Target, a peptidyl-prolyl cis-trans isomerase: MYKLAAAFALLASPALATGLQIEIEGEGANGTVTVDLFDDLAPKHVEQISTLAAEGKYDGVVFHRVIDGFMAQTGDVEHGRLGSDLRRAGTGGSDRPDLPAEFSDFNYDRGVVGMARAQDPNSANSQFFIMFAPGPFLNGQYTVVGQVTDGMDIVDAIKRGDGPNGAVIGQPDVMKKVTVTE

Starting minibinder, 91 residues: MFITDEELRKVFKKADKKADDEDIEKMVEYMQKFIKELDEDPNKDKYKDLFSRPEYLVLIQVYILLTEEYGVDQATALKAGKEVREILKSR

A model of the two together, with the target as the first chain:
Amino acid sequence: MYKLAAAFALLASPALATGLQIEIEGEGANGTVTVDLFDDLAPKHVEQISTLAAEGKYDGVVFHRVIDGFMAQTGDVEHGRLGSDLRRAGTGGSDRPDLPAEFSDFNYDRGVVGMARAQDPNSANSQFFIMFAPGPFLNGQYTVVGQVTDGMDIVDAIKRGDGPNGAVIGQPDVMKKVTVTE
Amino acid sequence: MFITDEELRKVFKKADKKADDEDIEKMVEYMQKFIKELDEDPNKDKYKDLFSRPEYLVLIQVYILLTEEYGVDQATALKAGKEVREILKSR
Repeated sequence: MYKLAAAFALLASPALATGLQIEIEGEGANGTVTVDLFDDLAPKHVEQISTLAAEGKYDGVVFHRVIDGFMAQTGDVEHGRLGSDLRRAGTGGSDRPDLPAEFSDFNYDRGVVGMARAQDPNSANSQFFIMFAPGPFLNGQYTVVGQVTDGMDIVDAIKRGDGPNGAVIGQPDVMKKVTVTE
Repeated sequence: MFITDEELRKVFKKADKKADDEDIEKMVEYMQKFIKELDEDPNKDKYKDLFSRPEYLVLIQVYILLTEEYGVDQATALKAGKEVREILKSR
């Protein structure tokens, strides 16, 4: 039988990729960013991100560190919530375990989503970043978890931080809602 | 973290051969300020992000400065960033 060809037109859409829709709100960026998650490259990271998103843990989390020419960082579910003491943003994670590294040969280009980590390569938890520009200094050293497939103009508008450390002064843009797609 | 102005000047002059002395001095000033701010950050031991790797952040910042502000090619800028990081690690 060759029913796969006929039924395949039906399922060409799905359901073959895990993703996120990130609704961003703030003084800089407003709109929805669509991210494709790479569960083949980083299955444990994708599971953690999607679990936290499905539990609503990313809702209300800000882009606390945004460095022009580099990346916008978010996902501190512990200390990066709108309305909390954001001076500690970047120091926290979720109550789920830290993740082992899932390094790959996927290059850090514009729109790539990477997983933040401390000095220990097996210390990633919940924080992630979206690249504004190519970052070859990250290649092979930070787990790639996905890429933006729609809304890079919204990412480009994320309110930049001030000075060398990129911490956002005033009110950062926020992930109002993060939804797992498919 | 410690690197001298002269060590930075040498790296930057090699990386951007057409830069004049004023530009080189601005690059050095910028990077010394960035390094100082990393050293003085009260949360430096608590970050679970790139700021937990301060010598690596200096590499990244050298790369961004050279590529974004001074038009240096990516390979040259990456090499310069690695050189600065190696100097910092040797201390």

The site comprised target strand residues including R65, I67, F70, Q73 and F129, the helical stretch P136–L138, and loops carrying R117–Q119, Y142, P164 and N165. The binder met it with helices 2, 3 and 4 and a loop containing residues 43–53. All structures and binding effects described here were computed, and none was measured experimentally.

In trial 1, with the starting sequence as the working design, Y56L and I64N lowered predicted affinity. In helix 3, Y56 had hydrogen-bonded to target Q141 and the F137 backbone, whereas leucine only lay against target Y142. N64 gave up close contact with target F70. Either loss of nonpolar surface could have been responsible, and neither mutation was kept.

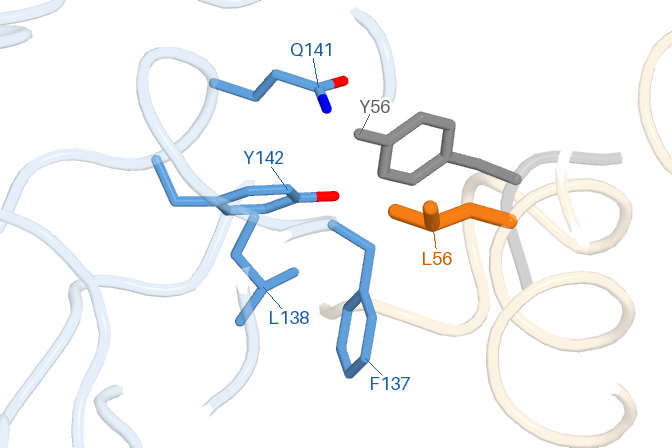
Y56L near target F137, Q141 and Y142, with the old side chain gray, the new one orange and target residues blue. Throughout, dashed lines are the polar contacts of just the one model drawn; the discussion ignores those that don't recur across predictions.

When trial 2 introduced E37N, L50Y and I60A, predicted binding declined. N37 stayed against target P164, and Y50 left target F70 for R117, Q119 and Y142, the last already a neighbor. A60 retained target F137 but no longer reached F70. Uncovering that ring may have been the cost. The mutations were dropped.

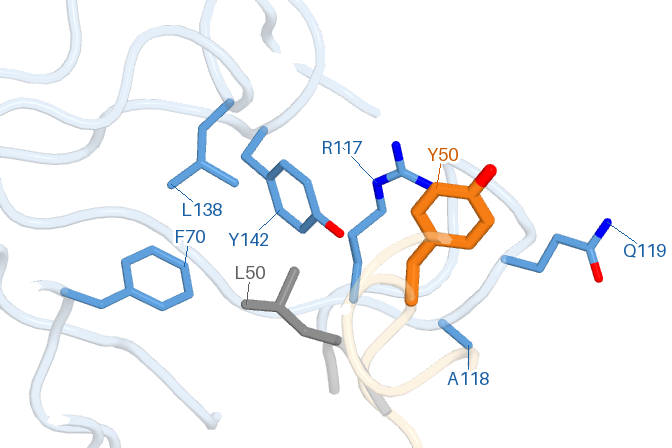
L50Y with target F70, R117, Q119 and Y142.

Predicted affinity after R53Q and Q61Y, in trial 3, stood above that of the working design. Glutamine removed a positive loop charge beside target R117 while preserving the hydrogen bond to target Y142. In helix 3, the larger Y61 reached target I67. Reduced repulsion and added packing were both plausible contributors, and both mutations were carried forward.

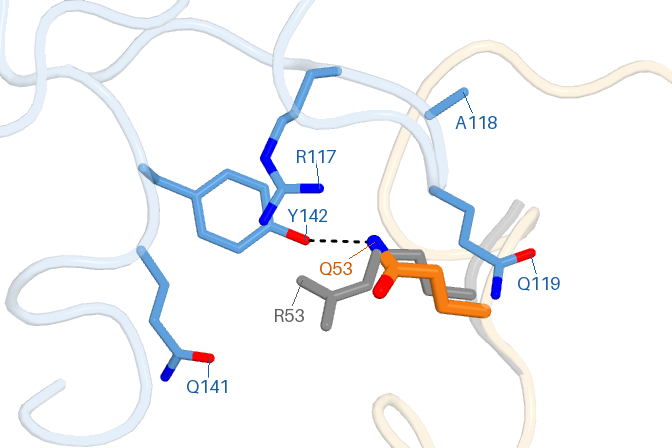
R53Q with target R117, Q119 and Y142.

Against this new baseline, F34Q and Y56F raised predicted affinity in trial 4 and were kept. Lacking the hydroxyl, F56 lost the tyrosine's hydrogen bonds but settled among target F137, L138 and Y142, suggesting that this patch suited a nonpolar ring. Q34 in helix 2 met target P164, as did binder L38 and Y61, so the gain could not be assigned to one position.

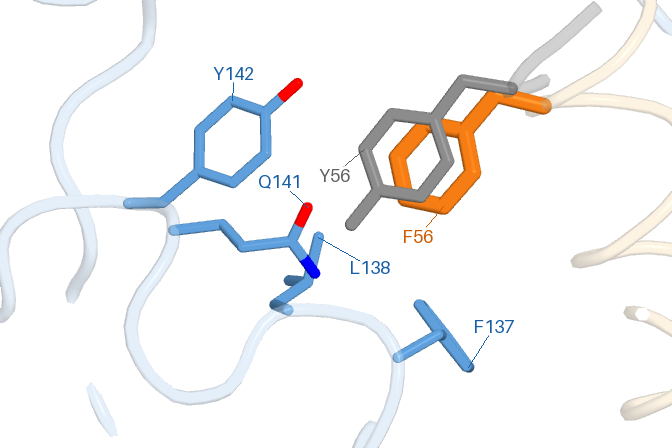
Y56F with target F137, L138, Q141 and Y142.

Trial 5 predicted that Q34L and Y47S would leave binding essentially unchanged. L34 touched target P164 as glutamine had. Y47 had only grazed the target at this stage, and serine found a hydrogen bond to the target G90 backbone. The working design stayed as it was.

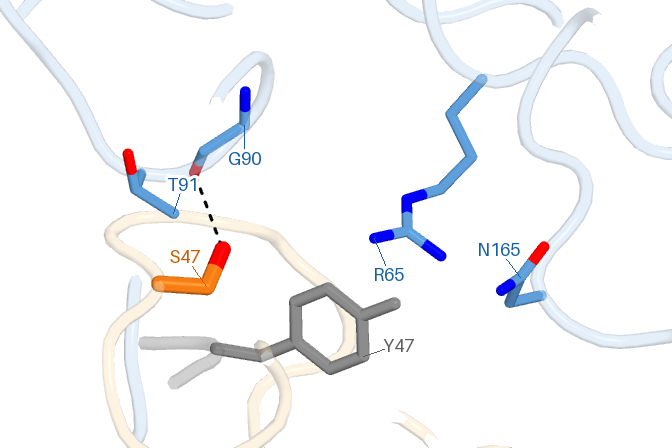
Y47S with target R65, G90 and N165.

After D49K and Q74F in trial 6, predicted affinity stood far below that of the working design, and the pair was discarded. D49 had hydrogen-bonded to target Q73, while binder Q74 only skirted target P134 and P136. The variant could not be placed reliably, so its contacts offered no explanation, although charge reversal at an arginine-bearing site was a reasonable suspect.

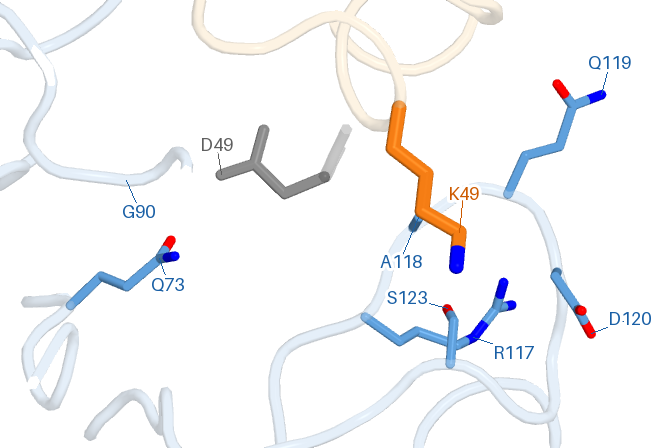
D49K, laid onto the earlier design's pose, with target Q73, R117 and Q119.

In trial 7, E37P and F51R lowered predicted affinity and were rejected. Proline, which tends to disrupt helices, lost the helix 2 contact with target P164. F51 had rested against target R65, I67 and N165; arginine retained N165 but brought its charge close to R65, probably causing repulsion.

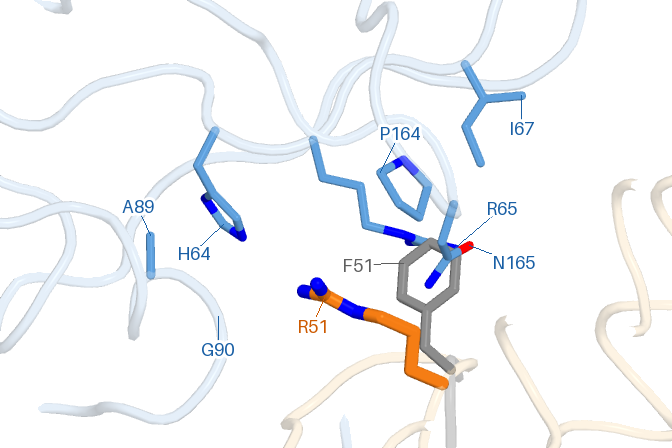
F51R with target R65, I67 and N165.

When L50N and F51M were introduced in trial 8, modelled binding improved. N50 left target F70, lay along A118 and Q119, and formed hydrogen bonds with target Y142 and, backbone to backbone, R117. M51 reached among target F70, F129, L138 and Y142 while its backbone bonded to R65. The flexible methionine appeared to fill a hydrophobic pocket as asparagine satisfied its polar edge. Both joined the working design.

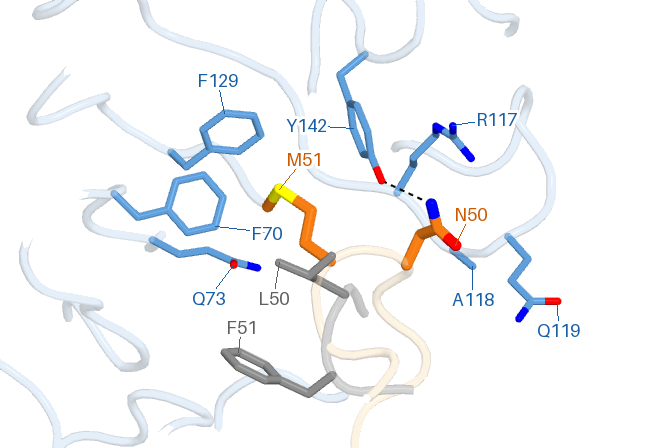
L50N and F51M with target F70, R117, F129 and Y142, the old binder laid onto the new pose.

With Y47L and I60N, trial 9 predicted that binding would be severely compromised, and neither was retained. Y47 had contacted target G90 and N165, and I60 had bridged target F70 and F137. No dependable arrangement emerged for the variant. Since serine had been tolerated at 47 earlier, a polar amide between aromatic rings at 60 seemed the likelier cause.

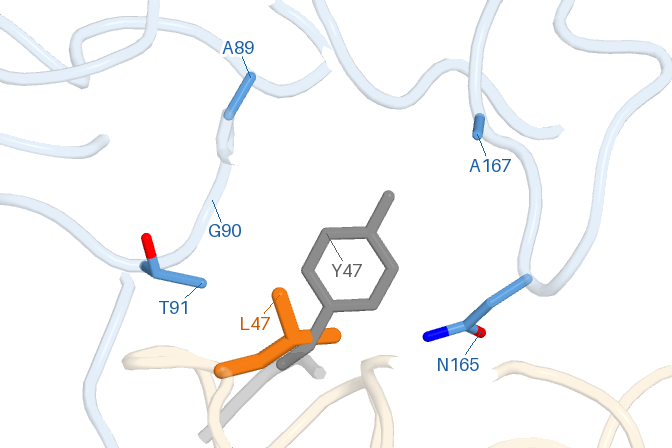
Y47L with target G90, T91 and N165.

Predicted affinity after M51A, I60F and Y63F, in trial 10, fell far below that of the working design. A51 preserved the backbone bond to target R65 but lost F70, F129 and L138. F60 extended to target I67 and G69, and F63 kept the tyrosine's partners. An emptied pocket was a likely explanation, though crowding at 60 remained possible. The set was discarded.

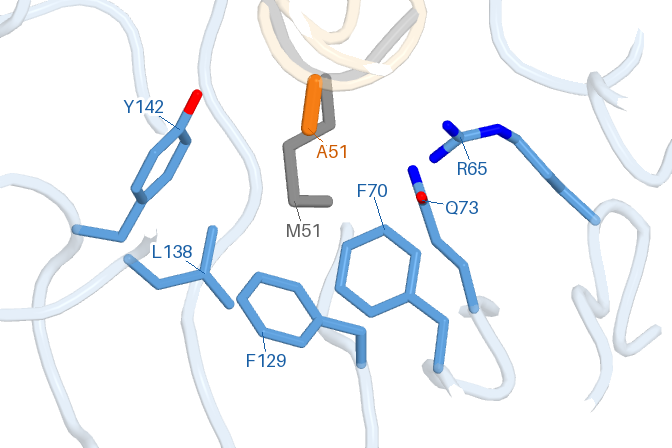
M51A with target R65, F70, F129 and L138.

In trial 11, K46W and Y47I reduced predicted affinity and were dropped. Tryptophan lost the lysine's hydrogen bond to the target R87 backbone, and I47 only brushed target N165. The bond between binder D49 and target Q73 also disappeared, suggesting that the mutations disturbed the neighboring loop.

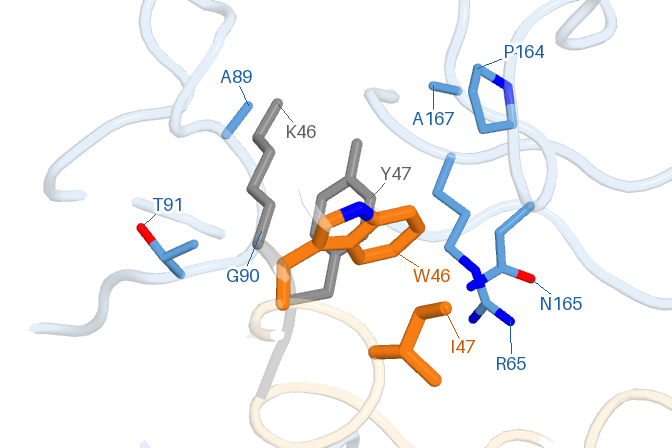
K46W and Y47I with target G90, T91 and N165.

When trial 12 introduced S52V, F56G and L57D, predicted binding declined sharply. Valine could not replace the serine's hydrogen bond to target R65, glycine vacated the patch at target F137, L138 and Y142, and D57 largely withdrew from target N165. The binder also shifted on the target, obscuring individual effects. None was kept.

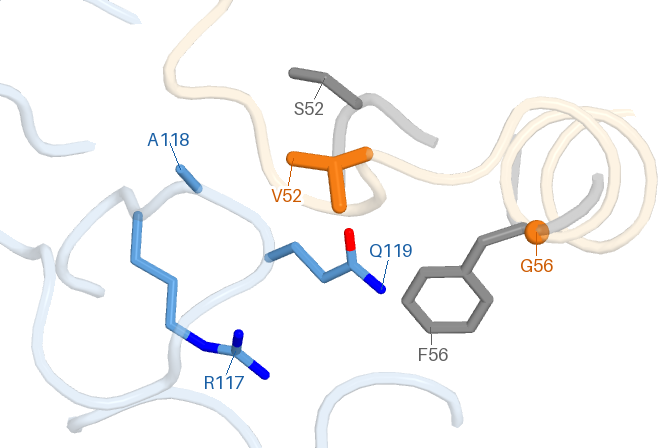
S52V and F56G with target R117, A118 and Q119, the old binder laid onto the new pose.

Trial 13 predicted that L38I, I60V and G81L would improve binding, and all were adopted. I38 maintained contact with target P164, and V60 still spanned target F70 and F137. In helix 4, L81 reached F137, where glycine had made no lasting contact. Fuller burial of that ring was a plausible source of the gain, although G81L was never tested alone.

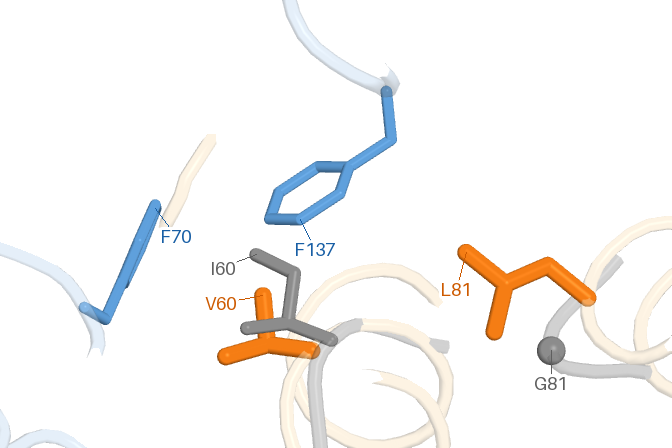
I60V and G81L with target F70 and F137.

After E37Q, K48R and I64V in trial 14, computed affinity stood far below the new baseline, and the set was rejected. R48 gained a salt bridge to target D98 and backbone bonds to G90 and A118, and V64 still met target G69. However, binder Q37 and I38 loosened from target P164, and binder M51 and F56 both lost target F70. The added polar contacts apparently did not compensate for the lost packing.

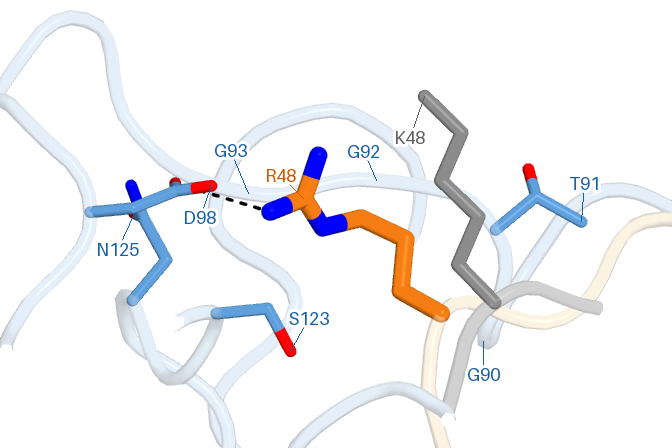
K48R with target G90, T91 and D98, the old binder laid onto the new pose.

In trial 15, A19L, M51T and V60I kept predicted affinity near baseline and were not adopted. Position 19 made no stable target contact, and I60 had the same partners as valine. T51 lost target F129 but held F70 and Y142 and added a side-chain hydrogen bond to R65, possibly offsetting its shorter reach.

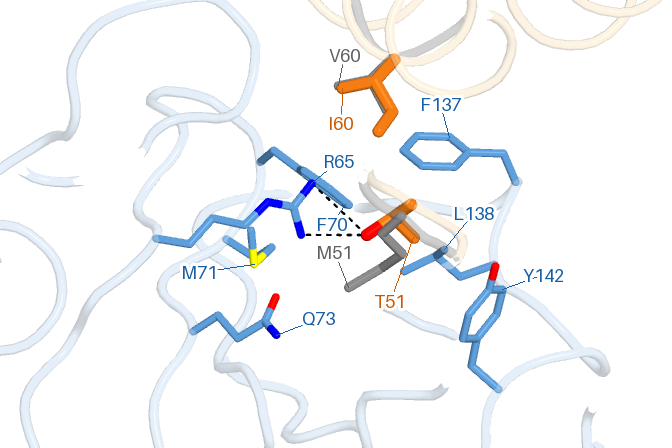
M51T and V60I with target R65, F70, F137 and Y142.

When Y63H and Q74Y were introduced in trial 16, predicted binding held about steady. H63 stayed against target F137 and exchanged P136 for a hydrogen bond to the P134 backbone, while Y74 covered both target prolines. The exchanges seemed to balance, and the working design was unchanged.

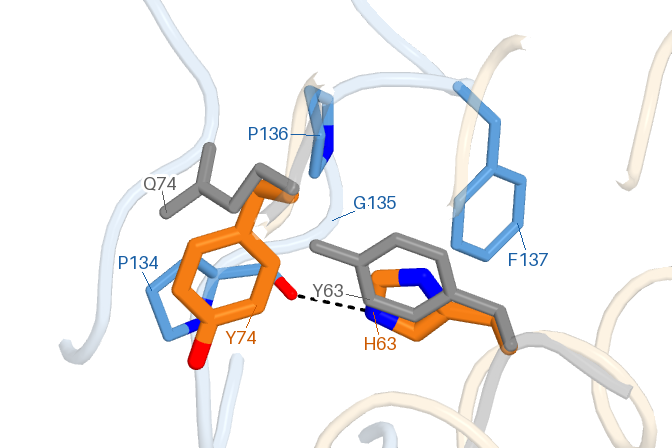
Y63H and Q74Y with target P134, P136 and F137.

The best design carried F34Q, L38I, L50N, F51M, R53Q, Y56F, I60V, Q61Y and G81L. It was predicted to bind far better than the start, through a confidently modelled interface.

Its sequence: MFITDEELRKVFKKADKKADDEDIEKMVEYMQKQIKEIDEDPNKDKYKDNMSQPEFLVLVYVYILLTEEYGVDQATALKALKEVREILKSR

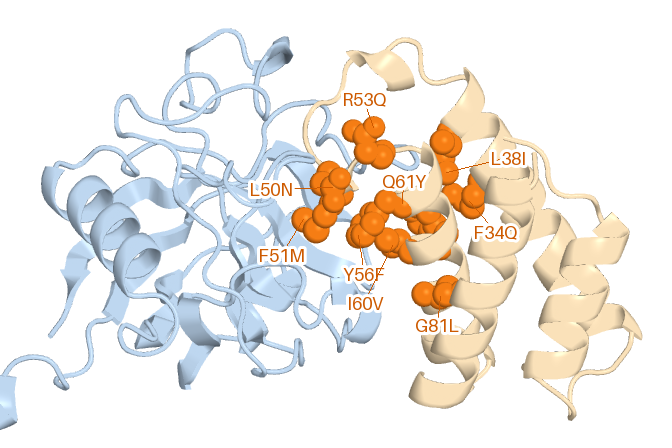
The final complex, with the target pale blue, the binder pale orange and side chains that differ from the start as orange spheres.

Overall, the predictions favored nonpolar cover of target F70 and F137: phenylalanine at binder position 56, valine or isoleucine at 60, a ring at 63, and leucines at 78 and 81. In the binder loop, they favored methionine at 51 reaching toward target F129, with threonine tolerated, flanked by hydrogen bonds from D49, N50 and S52 to target Q73, Y142 and R65, respectively. Binder E37, I38, L57 and Y61 covered target P164. Because mutations came in groups, these preferences remained inferences. The features to avoid were positive charge at binder positions 49, 51 and 53, alanine at 51 or 60, asparagine at 60, loss of the ring at 56, and peripheral polar contacts gained at the expense of target F70.